# Mutations in a minibinder for shikimate kinase

The target is shikimate kinase from Alphaproteobacteria.

Target sequence: MLMLNSEVIKPYYEKITLIGMMGTGKSKFGRQIANILKFNFYDVDNIIEKEFNMTIKELFQEHGEFYFRRIEKKTINNLILKINKNKEKVIISLGGGGFDNEETRELLLKNTNVIWLNTPLDVLVQRVGDGSKRPMIKGKTRESIMQLLKIRTKYYSLCHNQINTDKLNQNQITEKLIDIISNQSNILIK

Starting binder sequence: MKTKAQKVVEKHNEKQMLGALETAVVFAASVDPGEDLDKVTFKEYGLKFKEFDELRSLVLEKLNQ

The predicted pose of the binder on its target:
């Protein structure tokens, strides 16, 4: 059931964008399905990190969130132009806040099949954590994620397809992703 | 007398408040257990870690109403 031969999979759309909060596993699943489908894989945050030779944490601390959003928008625009010019088959993993920007959102919806990985708050908090055992940081992080998710759900819900990951294991999520991508029914309904 | 964080949050619109929360989440996801928080700064805000932590708390208060 789980293992699909990529030679018989006929994806309806060949350009996919995965969206969702930090901690959903977008890059992990994106790399997995790209390997199965023989698609190129792009993580927008990794592209930015490589271009600036800085981690996302460093970019936020040194230059700020507003500056980062400008870079992110430009990076996405350039990526879509390249993908279209080269006629690439792609899975794109978008950072958690990248879909907030209306122009970016419209560009991705027009040029790709946008799939939202909707993951429960408790799972997001566990995966994001603080990497340390500092209770002050940990406690406020949950509330921060909750407020971000509350507001961003409005934007994420504009996606073409949604996967609720609650009670799904990794294989089940992968299968749903491949089914959406390979579904011969009209995903273009909007 | 208002703290630096209080002065910053007074001028924040919703987008800026969300930006502060994302900055906090990004930092929390990547901070090393042994990192010296006294040396951490957030240059966009002109705040040291404890001042930024206050900003995060004030933002959360405003968003919760």
């Amino acid at each position: 059931m789980l293992m699909l031969n990529s030679e018989v999979i006929k994806p309806y759309y060949e350009k996919i964008t995965l969206i969702g909060m930090m901690g959903t596993g977008k890059s992990k699943f994106g790399r997995q399905i790209a390997n199965i489908l023989k698609f190129n894989f792009y993580d927008v945050d990794n592209i930015i990190e490589k271009e600036f030779n800085m981690t996302i944490k460093e970019l936020f601390q040194e230059h700020g969130e507003f500056y980062f959003r400008r870079i992110e928008k430009k990076t996405i625009n350039n990526l879509i132009l390249k993908i279209n010019k080269n006629k690439e088959k792609v899975i794109i993993s978008l950072g958690g806040g990248g879909f907030d920007n209306e122009e970016t959102r419209e560009l991705l919806l027009k040029n790709t099949n946008v799939i939202w990985l909707n993951t429960p708050l408790d799972v997001l908090v566990q995966r994001v954590g603080d990497g340390s055992k500092r209770p002050m940081i940990k406690g406020k992080t949950r509330e921060s994620i909750m407020q971000l998710l509350k507001i961003r759900t409005k934007y994420y819900s504009l996606c073409h397809n949604q996967i609720n990951t609650d009670k799904l294991n990794q294989n089940q999520i992968t299968e749903k992703l491949i089914d959406i991508i390979s579904n011969q029914s009209n995903i273009l309904i909007k | 007398m208002k703290t630096k964080a209080q002065k910053v949050v007074e001028k924040h619109n919703e987008k800026q408040m969300l930006g502060a929360l994302e900055t906090a989440v990004v930092f929390a996801a990547s901070v090393d257990p042994g990192e010296d928080l006294d040396k951490v700064t957030f240059k966009e805000y002109g705040l040291k870690f404890k001042e930024f932590d206050e900003l995060r708390s004030l933002v959360l208060e405003k968003l919760n109403q």

All structures and outcomes here come from computed predictions of the interface, and no affinity was measured.

Step 1. The binder mutations L21G and E35Y were expected to reduce affinity greatly, so the starting design remained the running best. L21 had rested against the target's S144, Q147 and L148, while E35 had formed a salt bridge with target K57. Glycine removed the first side chain and tyrosine the charge of the second. The variant could not be placed reliably, and either loss might have been responsible.

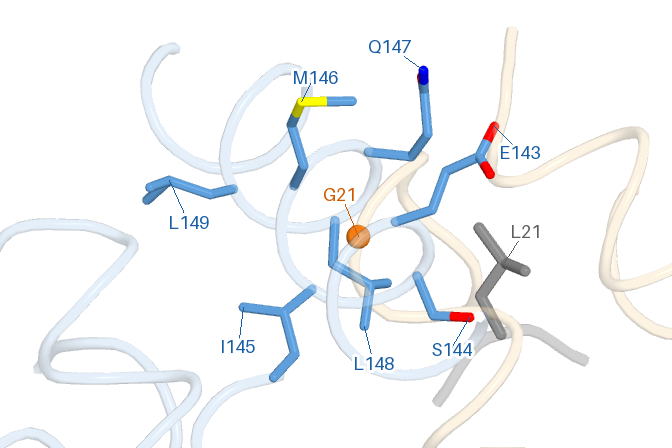
L21G laid onto the earlier pose near S144, Q147 and L148, with the old side chain gray, the new one orange and target residues blue. Here and below, any dashes link polar atoms that lie close in one sampled model; some don't hold up in repeat predictions, and the text doesn't count them.

Step 2. R56E with L60R was predicted to be very harmful and was dropped. Binder residue 56 traded its contact with target K140 for a hydrogen bond to S144. R60 kept the leucine's contacts with target E143 and Q147, adding a salt bridge and hydrogen bonds. These apparent gains did not explain the result, although charged groups pay a price for leaving water that new bonds may not repay.

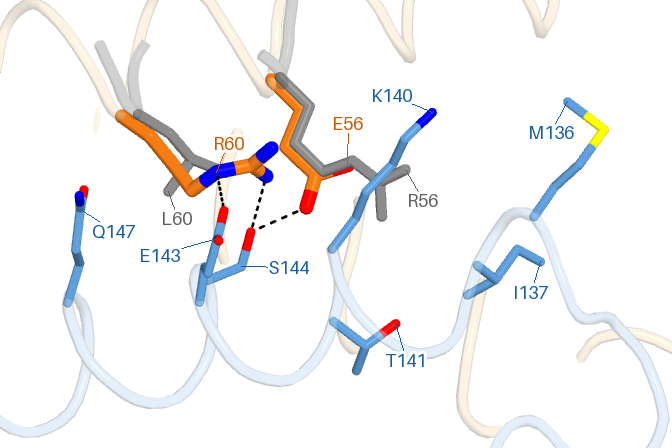
L60R and R56E beside target K140, E143, S144 and Q147.

Step 3. The variant with T23Q and E44T was expected to be a weaker binder and was set aside. Q23 still met target F60, but T44 lost the glutamate's contact with G64 and its hydrogen bond to the E65 backbone. The binder also shifted, pulling its V25 off target L148 and its V26 off I56. Losing these nonpolar contacts may have mattered as much as either local change.

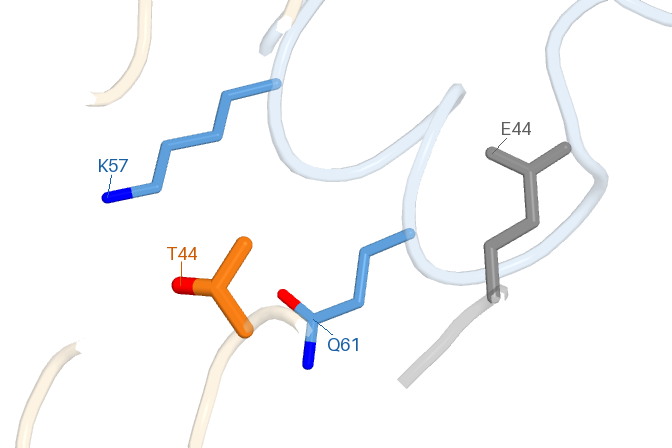
E44T near target K57 and Q61, with the old binder laid onto the new pose.

Step 4. A29Q and N64V were predicted to destabilize the complex, and neither was kept. Q29 reached target V128 more fully than alanine had. At the end of the binder's third helix, however, N64 had hydrogen-bonded to target E143 and Q147, and valine, with no polar side-chain atoms, only grazed Q147. That loss was a plausible cost, as was placing a polar amide against V128.

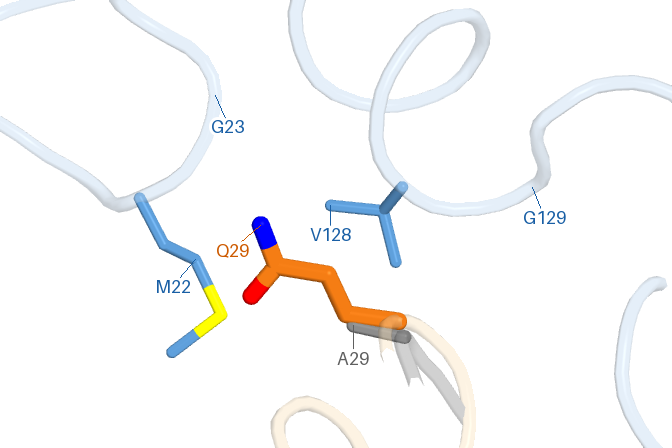
A29Q near target M22 and V128.

Step 5. Combining L60A with L63M was expected to cause a large drop in affinity, leaving the running best unchanged. Binder L60 had lain across target E143 and Q147, whereas alanine reached only E143. M63 kept its neighbor Q147 and extended to I151. One reading was that the leucine usefully covered the carbon portions of polar target side chains, and that the longer methionine could not compensate.

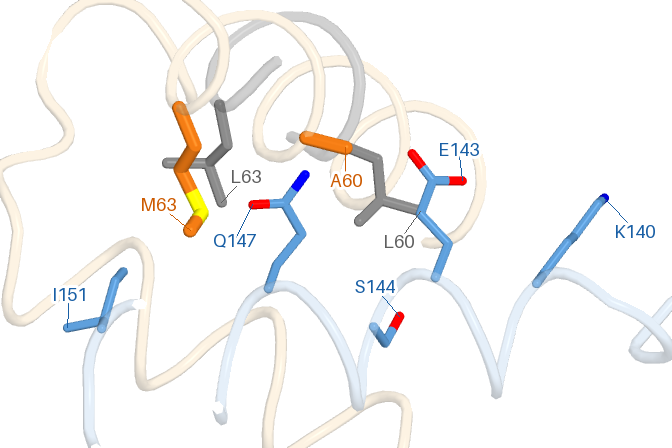
L60A and L63M opposite target E143, Q147 and I151.

Step 6. E22K together with R56L was predicted to destabilize the complex severely and was discarded. Binder E22 had touched target F60 and formed salt bridges with R69 and R152. Lysine would bring a positive charge to those arginines, making repulsion a likely cause. R56L also altered the residue facing target K140, and without a trustworthy pose the effects could not be separated.

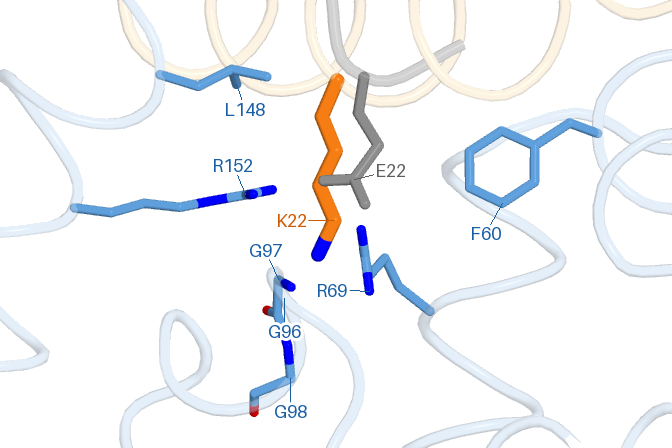
E22K laid onto the earlier pose, near target F60, R69 and R152.

Step 7. P33E and R56Q were expected to enhance affinity, and this variant became the running best. In the binder's loop, E33 retained a backbone hydrogen bond to target R134 and gained contact with K133. Q56 stayed against target K140 and added a hydrogen bond to S144, while binder D53 gained a backbone hydrogen bond to K140. Adding an acid near one lysine and removing an arginine near another could both have suited this positive surface.

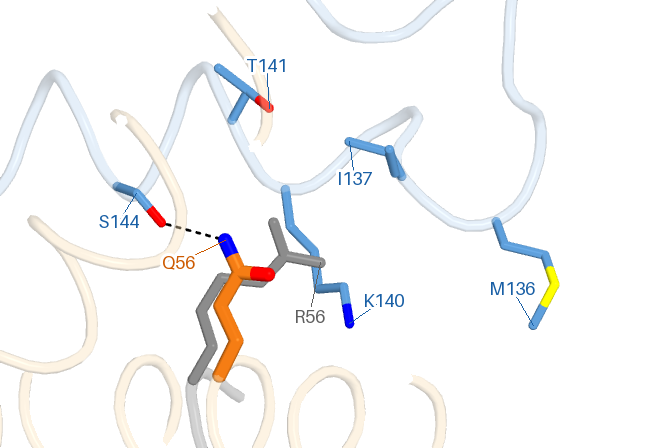
R56Q beside target K140 and S144.

Step 8. L18F with S57Y was predicted to be harmless but no improvement, so it was not adopted. The larger F18 extended the leucine's contact with target I151 to Q147 and L148. Meanwhile, binder residues 57 and 53 both lost their hydrogen bonds with target K140. A gain may have offset a loss, or neither may have mattered much.

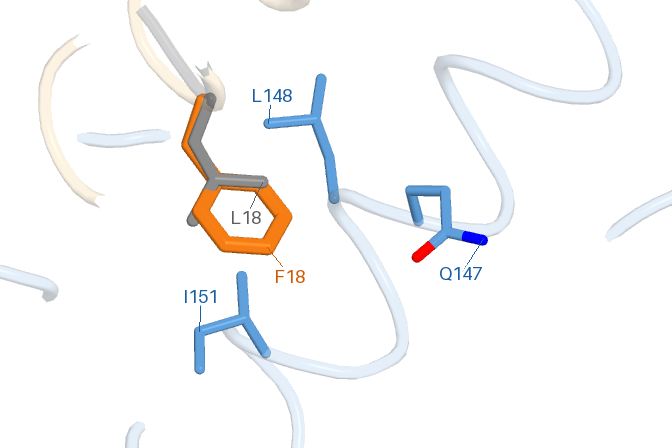
L18F against target Q147, L148 and I151.

Step 9. V31E and Q56A gave what was expected to be a weaker binder, and were not carried forward. V31 had leaned on target I137, but glutamate only brushed K133. Alanine at 56 lost the hydrogen bond to target S144 and most of the contact with K140. Binder E33 and E35 also lost their backbone bonds to target R134, and a new salt bridge from E35 to R134 apparently fell short of compensating.

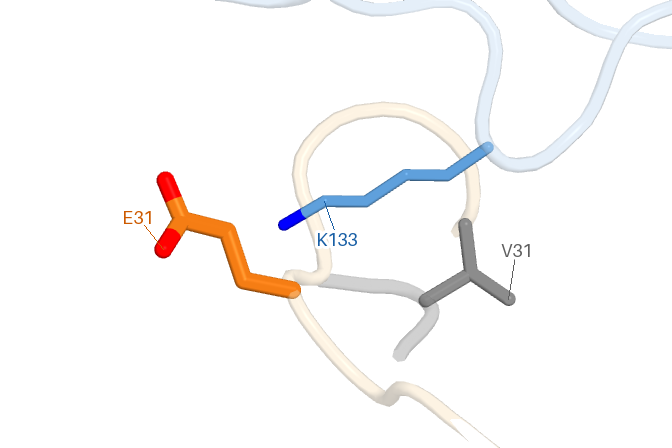
V31E near target K133, with the old binder laid onto the new pose.

Step 10. L37G plus E44Q was predicted to be harmful, and the running best stood. Q44 preserved the glutamate's contacts with target G64 and E65. G37, in contrast, lost the leucine's hold on target R134, and the backbone bonds from binder E33 and E35 to that arginine disappeared too. This suggested that L37 helped support the loop, which a flexible glycine could have loosened.

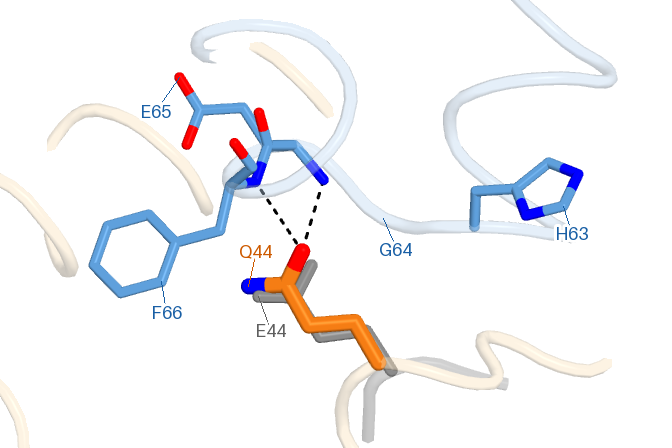
E44Q near target G64 and E65.

Step 11. With L21H and A28S, expected affinity fell sharply, and the pair was rejected. Both mutations made the binder's second helix more polar: L21 had covered target S144, Q147 and L148, and A28 had sat loosely near V128, I137 and T141. These largely nonpolar surroundings may have suited neither replacement, though no dependable pose emerged to show it.

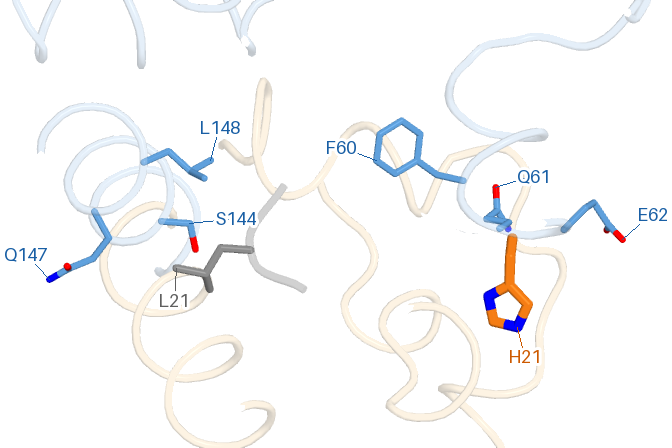
L21H laid onto the earlier pose, with target S144, Q147 and L148.

Step 12. The L21Q and F42H variant was expected to be a far weaker binder and was not kept. Glutamine put an amide where leucine had met target L148, and histidine replaced the loop phenylalanine that had rested on target Q61. Again the binder's placement was uncertain. The recurring trouble with variants lacking L21 pointed to that leucine, although it had never been changed alone.

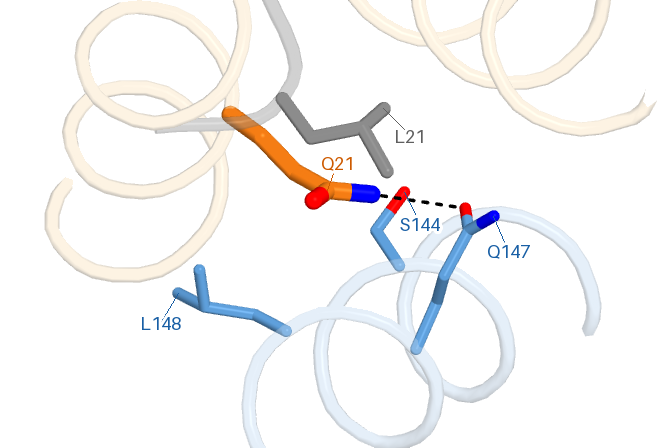
L21Q with target S144, Q147 and L148.

Step 13. V8I and E44A were predicted to stabilize the complex and were carried into a new running best. Residue 8, in the binder's first helix, had no lasting target contact in either form. A44 gave up the contacts with target G64 and E65, but touched H63 and formed a backbone-to-backbone hydrogen bond with Q61. Removing an acid near target E62 and E65 may have let the loop settle, though an indirect effect of I8 remained possible.

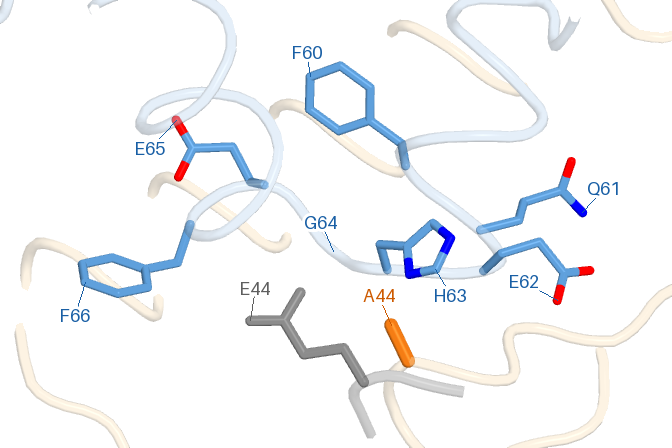
E44A beside target Q61, E62, H63 and E65.

Step 14. L18Y and A44Q were expected to leave affinity about the same, and the running best was retained. Y18 added target Q147 to the leucine's contacts with L148 and I151, again suggesting room for a ring. Q44 kept the backbone bond to target Q61, moved from H63 to G64 and hydrogen-bonded to the F60 backbone. Alanine's small size therefore seemed inessential, and L37G looked the likelier cause of the outcome in step 10.

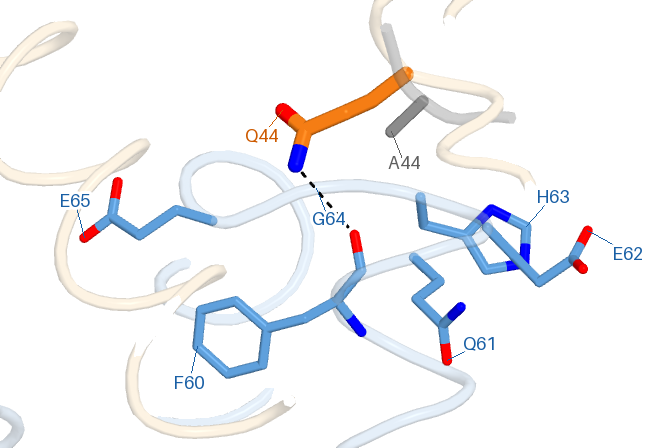
A44Q near target F60, Q61 and G64.

Step 15. L21Y with E33R was predicted to be strongly harmful and was abandoned. Y21 reached the same target residues as leucine, but neighboring binder L18 lost target L148, perhaps because of crowding. R33 lost the contacts with target K133 and R134 and brought its positive charge close to K57. Poor fit, repulsion or both could have been responsible.

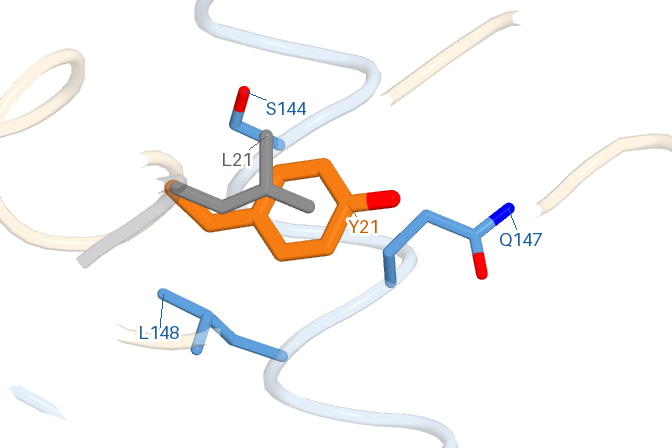
L21Y against target S144, Q147 and L148.

Step 16. D32Y and K43N made little difference to the predicted stability of the complex and were not taken up. Y32 lost a backbone hydrogen bond to target R134, and binder E33 slipped off K133. N43 kept the backbone pairing with target Q61 and replaced the salt bridge to E62 with a hydrogen bond. A positive charge thus appeared dispensable at 43.

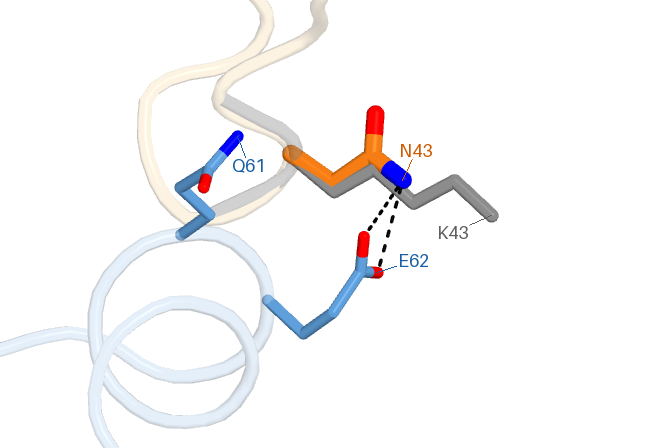
K43N beside target Q61 and E62.

Step 17. A29I combined with F42L was expected to reduce affinity, so the running best stayed. I29 pressed more closely than alanine against target M22 and V128, but adjacent binder A28 lost target T141. L42 still touched target Q61. The branched isoleucine may have nudged the helix, or leucine may have covered Q61 less well than a ring; the contacts did not settle which.

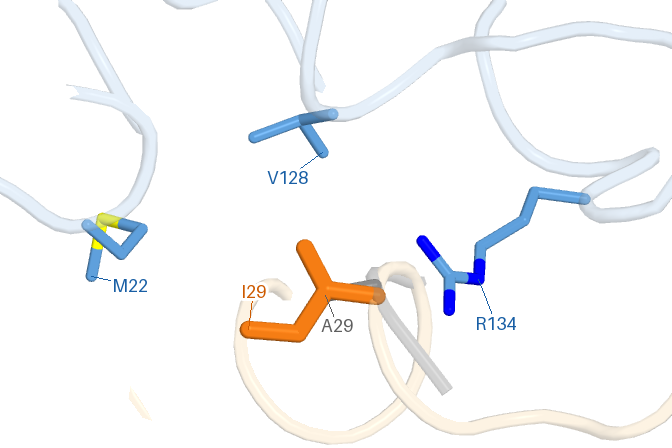
A29I near target M22 and V128.

Step 18. A29H and V31L were predicted to have essentially no effect, and were left out. H29 lay against target M22 and V128 and hydrogen-bonded to the V128 backbone, while L31 made only glancing contacts around target K57 and R134. Position 29 could apparently accept a larger residue, so size alone was an unlikely explanation for steps 4 and 17.

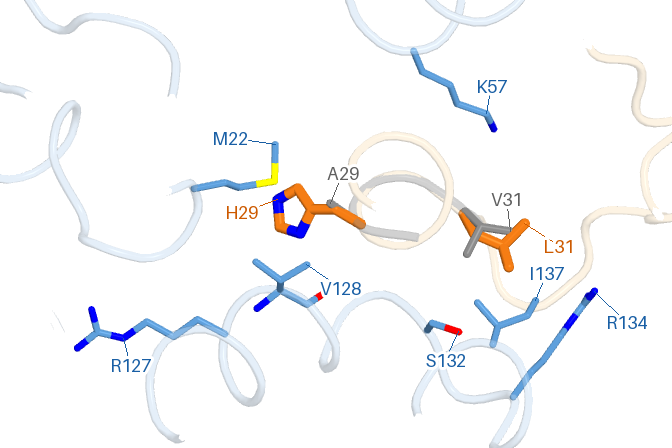
A29H and V31L near target M22, K57, V128 and R134.

The best design overall was that of step 13, carrying V8I, P33E, E44A and R56Q. It was expected to be a much stronger binder than the start, and its interface was modelled with confidence.

Final binder sequence: MKTKAQKIVEKHNEKQMLGALETAVVFAASVDEGEDLDKVTFKAYGLKFKEFDELQSLVLEKLNQ

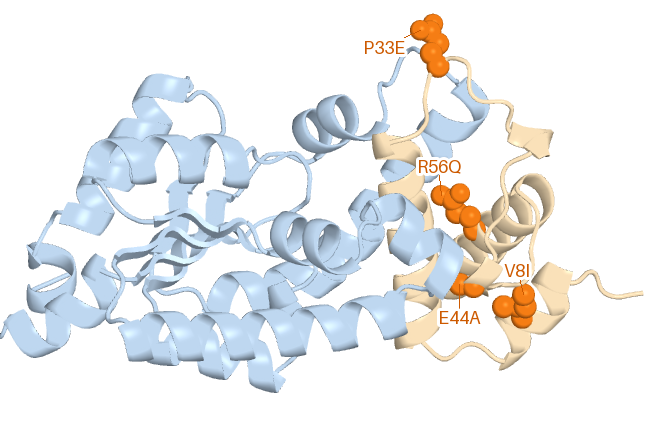
The final complex, with the target pale blue, the binder pale orange and side chains that differ from the start as orange spheres.

The predictions favor a second helix that presents L21 and V25 to the target surface around S144 and L148, V26 to I56 and F60, and an acidic E22 to R69 and R152. Binder position 18 appears to accept leucine or an aromatic ring. In the loop, they favor E33 and E35 near the target's K133 and K57, L37 against R134, and backbone pairing with Q61, with alanine or glutamine at 44. In the third helix, they favor Q56 against target K140 and S144, leucine at 60, and N64 bonding to E143 and Q147.

Since mutations came in pairs, each preference is an inference. On that footing, the predictions argue against replacing binder L21 or L60, placing positive charges at 22 or 33, putting glycine at 37, or assuming that extra contacts will improve a design.